# Designing an antibody Fv against a Herpetosiphon DUF1905 domain-containing protein

Target sequence: MIIEITGPIWFWKGPAPWYFVTVPAEESSTIKAIAGLVTYGWGVIPAQVQIGKTRWSTSLIPKDGLYLVPIKKTIRLAEQLNEGDEVTLQLEIGE

Starting design: VH: EVQLVESGGGLMRPGGSLKLSCAASGFDFDDYRMSWVRQTPEKRLEWVAYISPDGSSTYYADTEKGRFTISRDNAKNTLYLQLSSLKIEDTAMYYCVRIAYKSSYFEYWGQGTSVTVSS VL: DIKMTQSPSSMYASLGERVTFTCKASQDVYKWLSWFQQRPGKSPKTLIYRASKLMDGVPSRFSGSGSGQDYSLTISSLEYEDMGVYFCLQDLLKPYTFGGGTKLELK

Computed backbone of the complex, before any changes:
């Protein structure tokens, strides 16, 4: 399954600070429904992510009934992205 | 306009090898995921393989396990399928398919190239 | 693997009739379903994606519907050019899988 989502980059200030984009509710519900078929365990979902021409592998993180897309520093620098920026990304799920 | 033109099909014996090509034009080839789909003599459609826009990720149907290799040359706007260890059941029309930019649906289909495997 | 079942394998209809094709998935595909038309001697052409969305240039007499495991393609008024085989595909999970097709023949 390949989807396109749009949302702001936001910062998690917790014990392991990181930048995320939240997967919207409809798309998260579909991902949750197939999670048992695609997860490699512990509730995380392997995914390929693309922003512009930049593509990388990550794991989607479940939180509050939704999924979060981690946006690592190398990606933010390559695409010139900052906290609060609205981004459009493509998720590929279901190996 | 989007054009996908397959070539390289032919008549082969079991155990042989063949490389199929798909020439793409009318769009920015390196933006799109690409796929191969085949149609058997019984007219069944079977997904064969899929490749990411930059070629870094490839995926195969289980029936092609280790025998087929999908690749692309973005400088030449060309998709490839290397068929190895051919079997009679590989006899099919092979289609080049462009995957939609925003989703996983099969957007545009080529004309096909025929592969026949017989002893 | 998700199995896609289309029945019947062939149908007969007259010009101007309403025709409905059905496709059943072995599990919920959450509307990740496409419909294709293959005219005699031609390659497949995509008509519908995401269960109900028309491709550009597809006549409005074509429509798609369904949810869960059960999906339909409808031609509101059959035209001569609509003769061919109709396939469904799920693109939710790899391996992507097609239905066996339904052949539409003129009565």
């Amino acid at each position: 399954m390949i989807i396109e989502i749009t949302g702001p980059i936001w910062f998690w200030k917790g014990p392991a600070p990181w930048y995320f984009v939240t997967v919207p509710a409809e798309e998260s519900s579909t991902i949750k429904a197939i999670a048992g078929l695609v997860t490699y365990g512990w509730g995380v979902i392997p995914a390929q992510v693309q922003i512009g021409k930049t593509r990388w592998s990550t794991s989607l993180i479940p939180k509050d009934g939704l999924y979060l897309v981690p946006i690592k520093k190398t990606i933010r620098l390559a695409e010139q992205l900052n906290e609060g920026d609205e981004v459009t990304l493509q998720l590929e799920i279901g190996e | 306009e989007v054009q996908l033109v397959e070539s390289g099909g032919g008549l082969m014996r079991p155990g042989g090898s063949l490389k199929l090509s798909c020439a793409a034009s009318g769009f920015d080839f390196d933006d799109y995921r690409m796929s191969w789909v085949r149609q058997t003599p019984e007219k069944r459609l079977e997904w064969v393989a899929y490749i990411s826009p930059d070629g870094s990720s490839t995926y195969y149907a289980d029936t092609e396990k280790g025998r087929f290799t999908i690749s692309r040359d973005n400088a030449k706007n060309t998709l490839y399928l290397q068929l190895s260890s051919l079997k009679i059941e590989d006899t099919a029309m092979y289609y080049c398919v462009r995957i939609a930019y925003k989703s996983s649906y099969f957007e545009y289909w080529g004309q096909g190239t025929s592969v026949t495997v017989s002893s | 693997d998700i199995k896609m079942t289309q029945s019947p394998s062939s149908m007969y209809a007259s010009l101007g009739e309403r025709v409905t094709f059905t496709c059943k998935a072995s599990q919920d595909v959450y509307k990740w379903l496409s419909w294709f038309q293959q005219r005699p001697g031609k390659s497949p052409k995509t008509l519908i994606y995401r269960a109900s969305k028309l491709m550009d240039g597809v006549p409005s007499r074509f429509s798609g519907s369904g949810s869960g495991q059960d999906y339909s393609l409808t031609i509101s008024s059959l035209e001569y050019e609509d003769m061919g085989v109709y396939f469904c595909l799920q693109d939710l999970l790899k391996p992507y899988t097609f239905g066996g097709g339904t052949k539409l023949e003129l009565k």

The site has a hydrophobic side, where target M1, I2 and I3 lie near the helical residues T30, A33, I34 and L37. Its polar side includes target E4, Q50, R55, Q90 and E92 on strands and K53 in a loop.

Binder residues are labelled heavy or light and numbered sequentially along each chain. All structures and effects on binding are computed, not measured, and reflect a prediction model's assessment of the interface. Each trial edits the best design so far, called the reference.

## The heavy loops and light CDR3

Q: Trial 1 makes heavy D54Y and S103V, where the old residues only graze target R55 and I2, respectively. What follows?

A: The design is predicted to bind much more weakly. It has no reliable pose, so contacts cannot explain why.

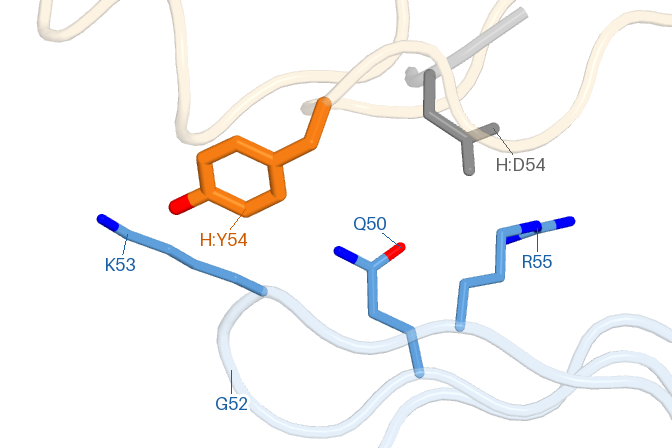
Heavy D54Y near target Q50, G52, K53 and R55, with the old side chain gray, the new orange and the target blue. Only one of the repeated predictions is pictured each time, with dashes for its possible hydrogen bonds; only those that persist from model to model count as bonds in the text.

Q: Heavy Y50 hydrogen-bonds to target E92, light L92 nestles against target M1 and I34, and light Y96 brushes M1. How does trial 2, heavy Y50W with light L92A and Y96S, fare?

A: It is a far poorer predicted binder. Its placement is uncertain, though removing the heavy tyrosine's hydroxyl and the leucine's bulk plausibly matters.

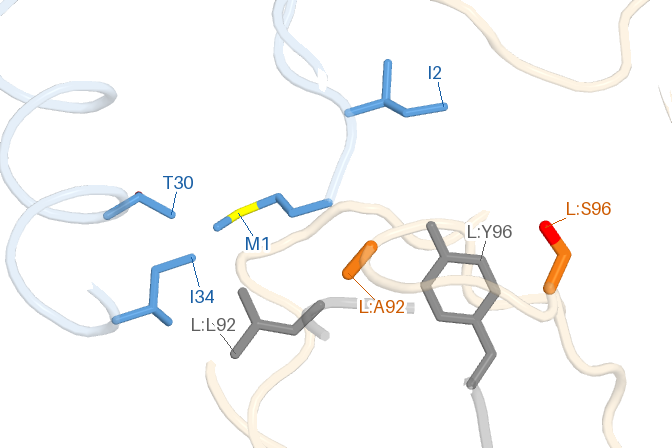
Light L92A and Y96S near target M1, I2, T30 and I34.

Q: Trial 3 combines heavy Y50K and S103Y with light D91F. The tyrosine bonds to target E92, while the serine and aspartate skim target I2 and M1. What is expected?

A: The edits are predicted to be very harmful, and no dependable pose emerges. Lysine could complement a glutamate, but that opportunity seems insufficient here.

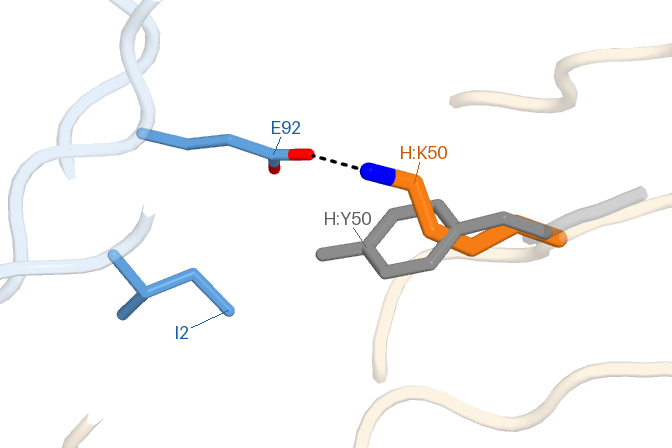
Heavy Y50K near target I2 and E92.

Q: Heavy P53 grazes target Q50 and R55, and heavy K102 forms a salt bridge with target E4. What do heavy P53Q and K102S do in trial 4?

A: The design is predicted to bind more tightly and becomes the reference. Heavy Q53 hydrogen-bonds to target Q90, and heavy S102 rests against E4 without the bridge. Heavy S57 gains a hydrogen bond to target R55, while light K94 loses its bridge to target E92. Glutamine's polar reach may suit these strands, but neither edit is isolated.

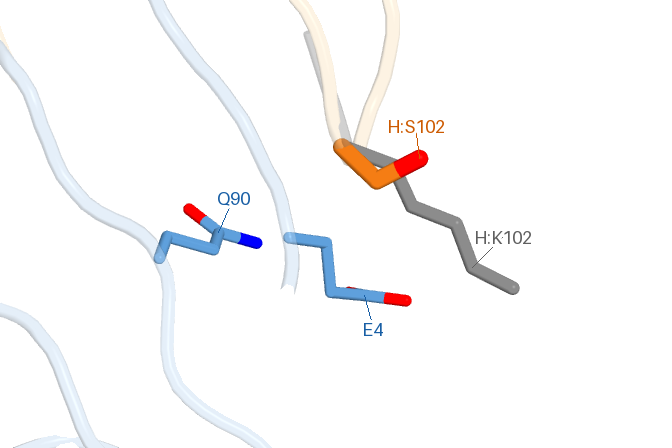
Heavy K102S near target E4 and Q90.

Q: Trial 5 makes heavy S57R and I99F. The serine hydrogen-bonds to target R55, and the isoleucine has no lasting target contact. What happens?

A: This better predicted binder becomes the reference. Heavy R57 lies against target Q48 and forms a salt bridge with E95, while heavy F99 stays off the target. Heavy D30 and Q53 gain hydrogen bonds to target R55 and Q50, respectively. Arginine plausibly suits the acidic C-terminal region, though phenylalanine could help indirectly.

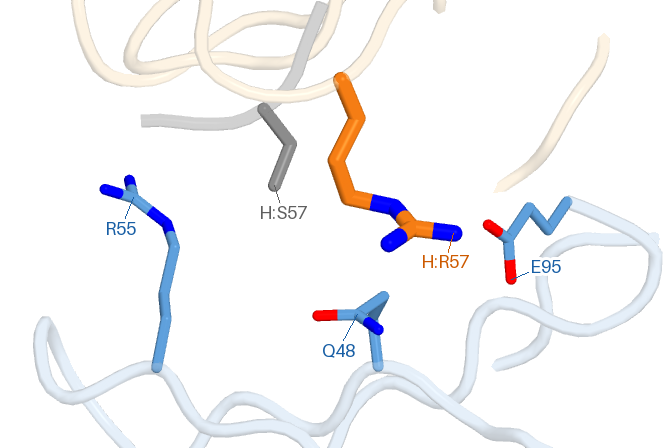
Heavy S57R near target Q48, R55 and E95.

Q: Target E92 now has a hydrogen bond from heavy Y50 and, again, a salt bridge with light K94. What of trial 6, heavy Y50L and light K94N?

A: The pair is predicted to be very harmful. Heavy L50 makes no stable contact, and light N94 only skims target G94 and E95. Depriving the E92 carboxylate of these partners is the likely cost.

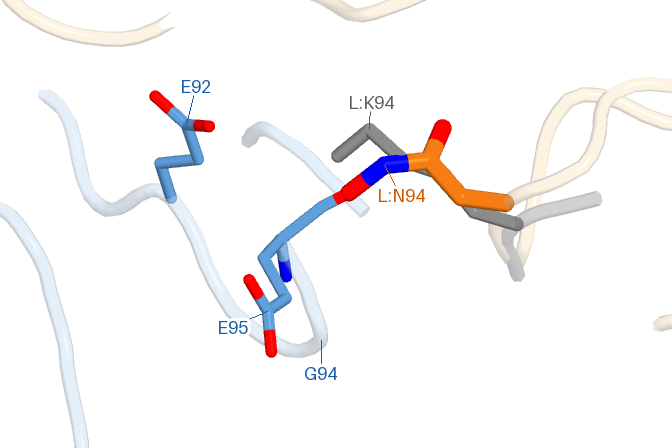
Light K94N near target E92, G94 and E95.

## Around the target's N-terminal strand and helix

Q: Heavy S102 hydrogen-bonds to target E4 and touches Q90, while heavy S103 brushes target I2. How do heavy S102K and S103G fare in trial 7?

A: The design is predicted to bind far more weakly, although heavy K102 trades the hydrogen bond for a salt bridge with target E4. The contacts explain little, but glycine may loosen the loop.

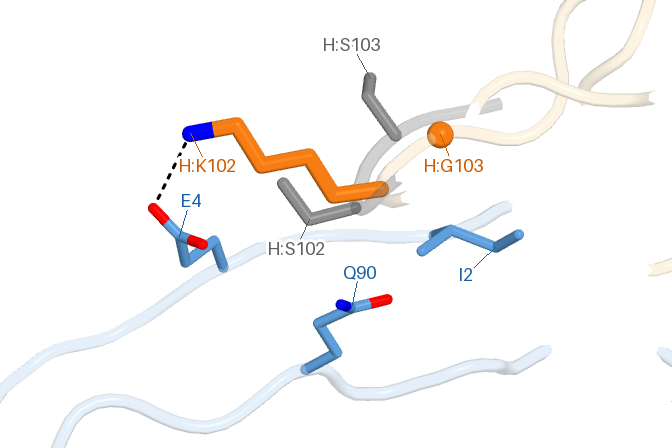
Heavy S102K and S103G near target I2, E4 and Q90.

Q: Trial 8 makes heavy F106L with light W32F and L93I. Heavy F106 lacks steady target contact, light W32 covers target M1, I2 and I3, and light L93 touches target I34. What follows?

A: The set is predicted to be helpful and is carried forward. Light F32 still covers target M1 and I3, while light I93 and heavy L106 have no lasting contact. Heavy S104 gains a backbone-to-backbone hydrogen bond with target I2. The smaller ring may let the strand settle, but no single edit can be credited.

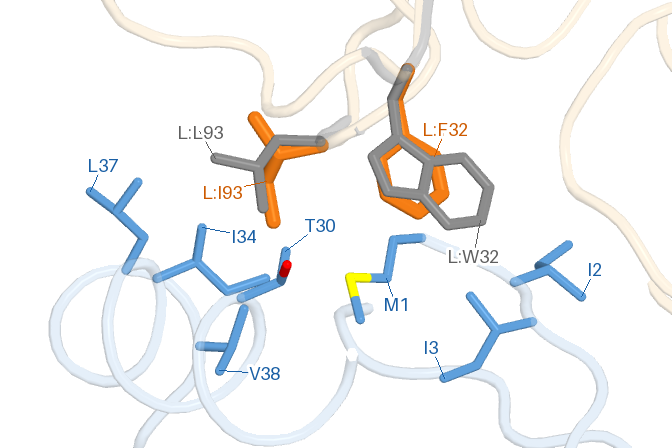
Light W32F and L93I near target M1, I2, I3 and I34.

Q: Light D91 grazes target M1. Light L92 bonds to that residue's backbone and packs against target M1 and I34. What do light D91E and L92S do in trial 9?

A: They give a much poorer predicted binder. Light E91 remains peripheral, and light S92 keeps the backbone bond but loses the packing. Heavy R33 and Y101 also lose hydrogen bonds to target Q90. Serine is probably too small and polar for this patch.

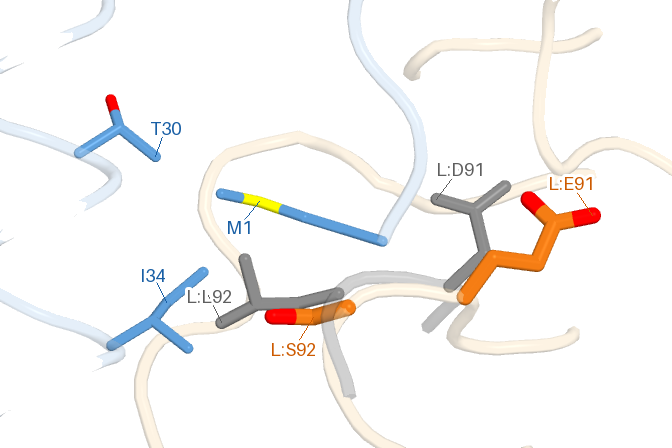
Light L92S and D91E near target M1, T30 and I34.

Q: Trial 10 pairs heavy S102W with light Y30Q. The serine contacts target E4 and Q90, and the tyrosine lies on target T30 and A33. What is expected?

A: The design is predicted to bind much more weakly, even though light Q30 adds a hydrogen bond to target T30. Heavy W102 touches target E4 without hydrogen bonding, and heavy S104 loses its backbone bond. The bulky indole may displace heavy CDR3.

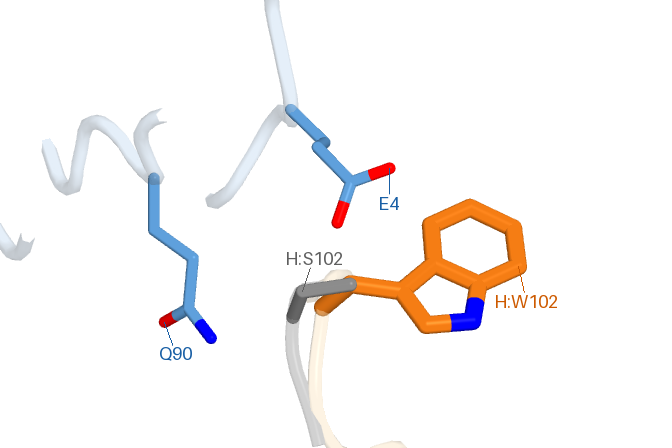
Heavy S102W near target E4 and Q90.

## The CDR1 loops and their neighbours

Q: Heavy D31 forms a salt bridge with target K53, and heavy S102 hydrogen-bonds to target E4. How does trial 11, heavy D31S and S102K, compare?

A: It is a far poorer predicted binder. Heavy K102 bridges to target E4, but heavy S31 merely brushes target R55, and heavy D30 and Y101 lose hydrogen bonds. The new charge pair apparently cannot offset these losses.

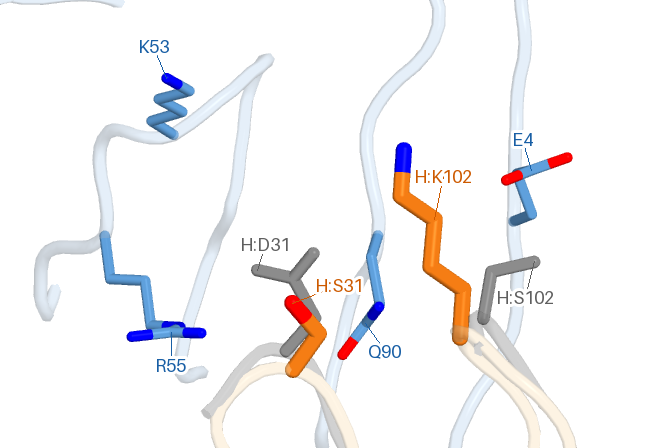
Heavy S102K and D31S near target E4, K53, R55 and Q90.

Q: Trial 12 makes heavy Y59K with light Y30E and F32V. The old rings rest, in order, on target E95, on T30 and A33, and on M1 and I3. What happens?

A: The combination is predicted to be very harmful. Light E30 keeps the helix contacts, but heavy K59 only skims target E95 and light V32 disengages. Valine probably lacks an aromatic ring's reach.

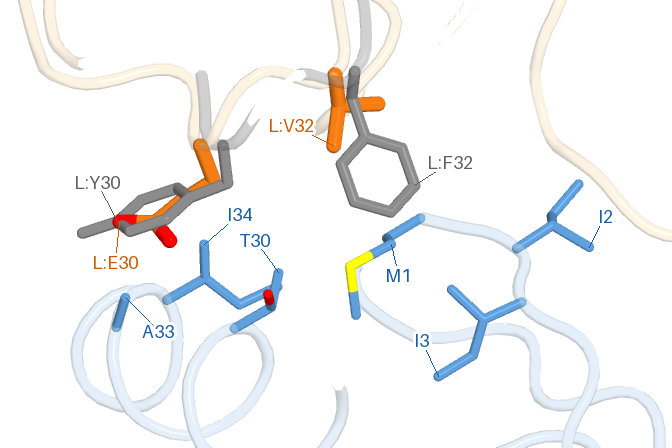
Light Y30E and F32V near target M1, I3, T30 and A33.

Q: Heavy R33 touches target I2, hydrogen-bonds to Q90 and bridges to E92. Heavy S102 bonds to target E4. What of heavy R33K and S102D in trial 13?

A: The design is predicted to bind far more weakly. Heavy K33 retains only target I2, heavy D102 retains only target Q90, and heavy Y101 and S104 lose backbone bonds. Lysine likely cannot reproduce arginine's branched bonding, and target E4 may repel aspartate.

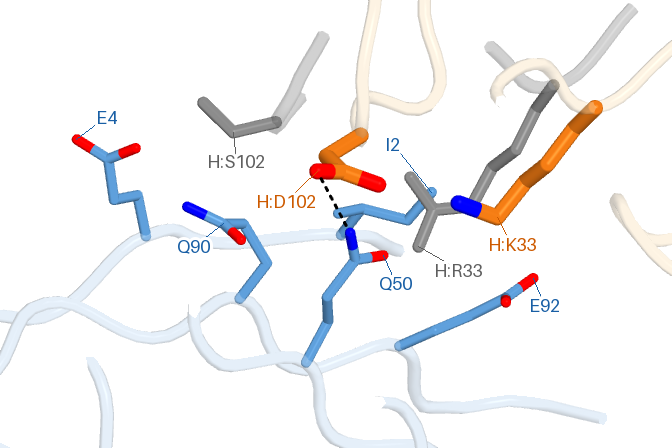
Heavy S102D and R33K near target I2, E4, Q90 and E92.

## The flanks of the site

Q: Trial 14 makes heavy R57N and S102R. Heavy R57 now touches target Q48 and bridges to E92, while heavy S102 contacts target E4 and Q90. What follows?

A: A much poorer predicted binder results, without a trustworthy pose. Lost charge near target E92 or crowding near E4 could contribute.

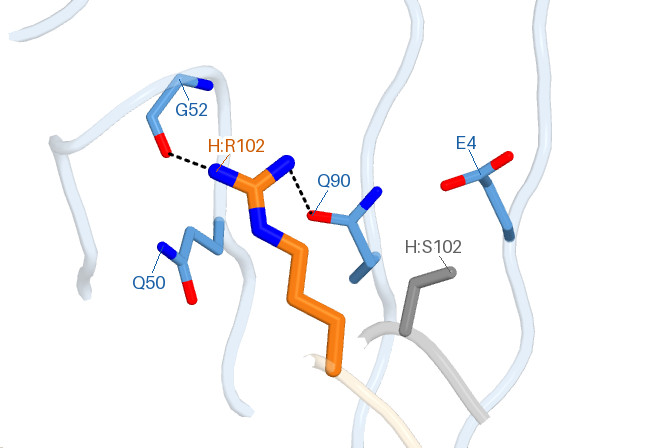
Heavy S102R near target E4, Q50, G52 and Q90.

Q: Light Y30 covers target T30 and A33, and light D91 grazes target M1. How do light Y30S and D91R fare in trial 15?

A: They are predicted to be very harmful. Light S30 scarcely reaches target T30, light R91 stays marginal, and heavy S104 loses its backbone bond. Reduced helix coverage may be responsible, as may the charge reversal.

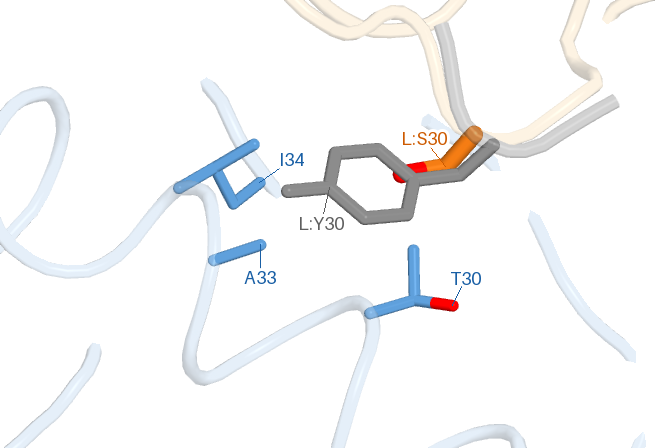
Light Y30S near target T30, A33 and I34.

Q: Trial 16 makes heavy R57K and Y101L. The arginine bridges to target E92, and the tyrosine hydrogen-bonds to target Q50 and, through its backbone, Q90. What is expected?

A: The design is predicted to bind much more weakly. Heavy K57 touches target Q48 without bridging, heavy L101 keeps only the backbone bond, and heavy S104 loses its own. Side-chain shape and bonding groups seem to matter beyond charge or hydrophobicity.

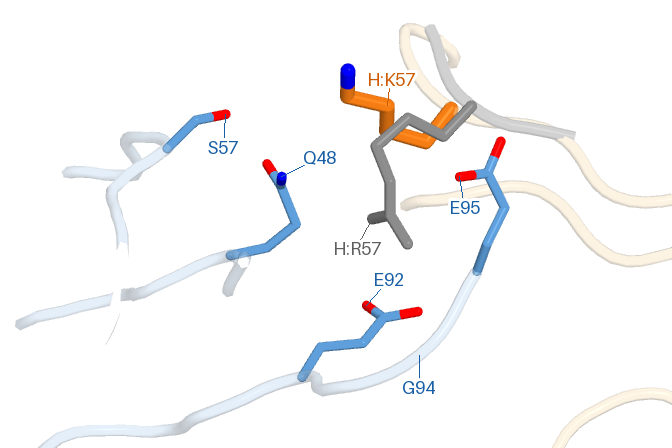
Heavy R57K near target Q48, E92 and E95.

## The whole interface

The best design comes from trial 8 and is predicted to bind far more tightly than the start. It carries heavy P53Q, S57R, I99F, K102S and F106L, with light W32F and L93I.

Final design: VH: EVQLVESGGGLMRPGGSLKLSCAASGFDFDDYRMSWVRQTPEKRLEWVAYISQDGSRTYYADTEKGRFTISRDNAKNTLYLQLSSLKIEDTAMYYCVRFAYSSSYLEYWGQGTSVTVSS VL: DIKMTQSPSSMYASLGERVTFTCKASQDVYKFLSWFQQRPGKSPKTLIYRASKLMDGVPSRFSGSGSGQDYSLTISSLEYEDMGVYFCLQDLIKPYTFGGGTKLELK

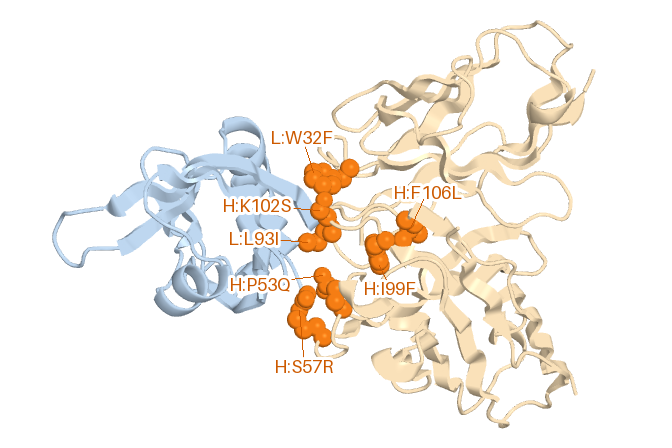
The final complex, with the target pale blue, the binder pale orange and changed side chains as orange spheres.

Because edits always come in groups, preferences at single positions are inferences. On the hydrophobic side, the predictions favor light L92 and an aromatic light F32 against target M1, with light Y30 over the helix. Around target E92, they favor heavy R33 and R57, the hydroxyl of heavy Y50 and the charge of light K94, with heavy Y59 against target E95.

Elsewhere they favor acidic heavy D31 facing target K53, hydrogen-bonding heavy Q53 and Y101 at target Q50, and small, neutral heavy S102 beside target E4, with the heavy S104 backbone paired to target I2. They disfavor bulk or charge at heavy 102, lysine in place of the interface arginines, and small side chains on the hydrophobic patch.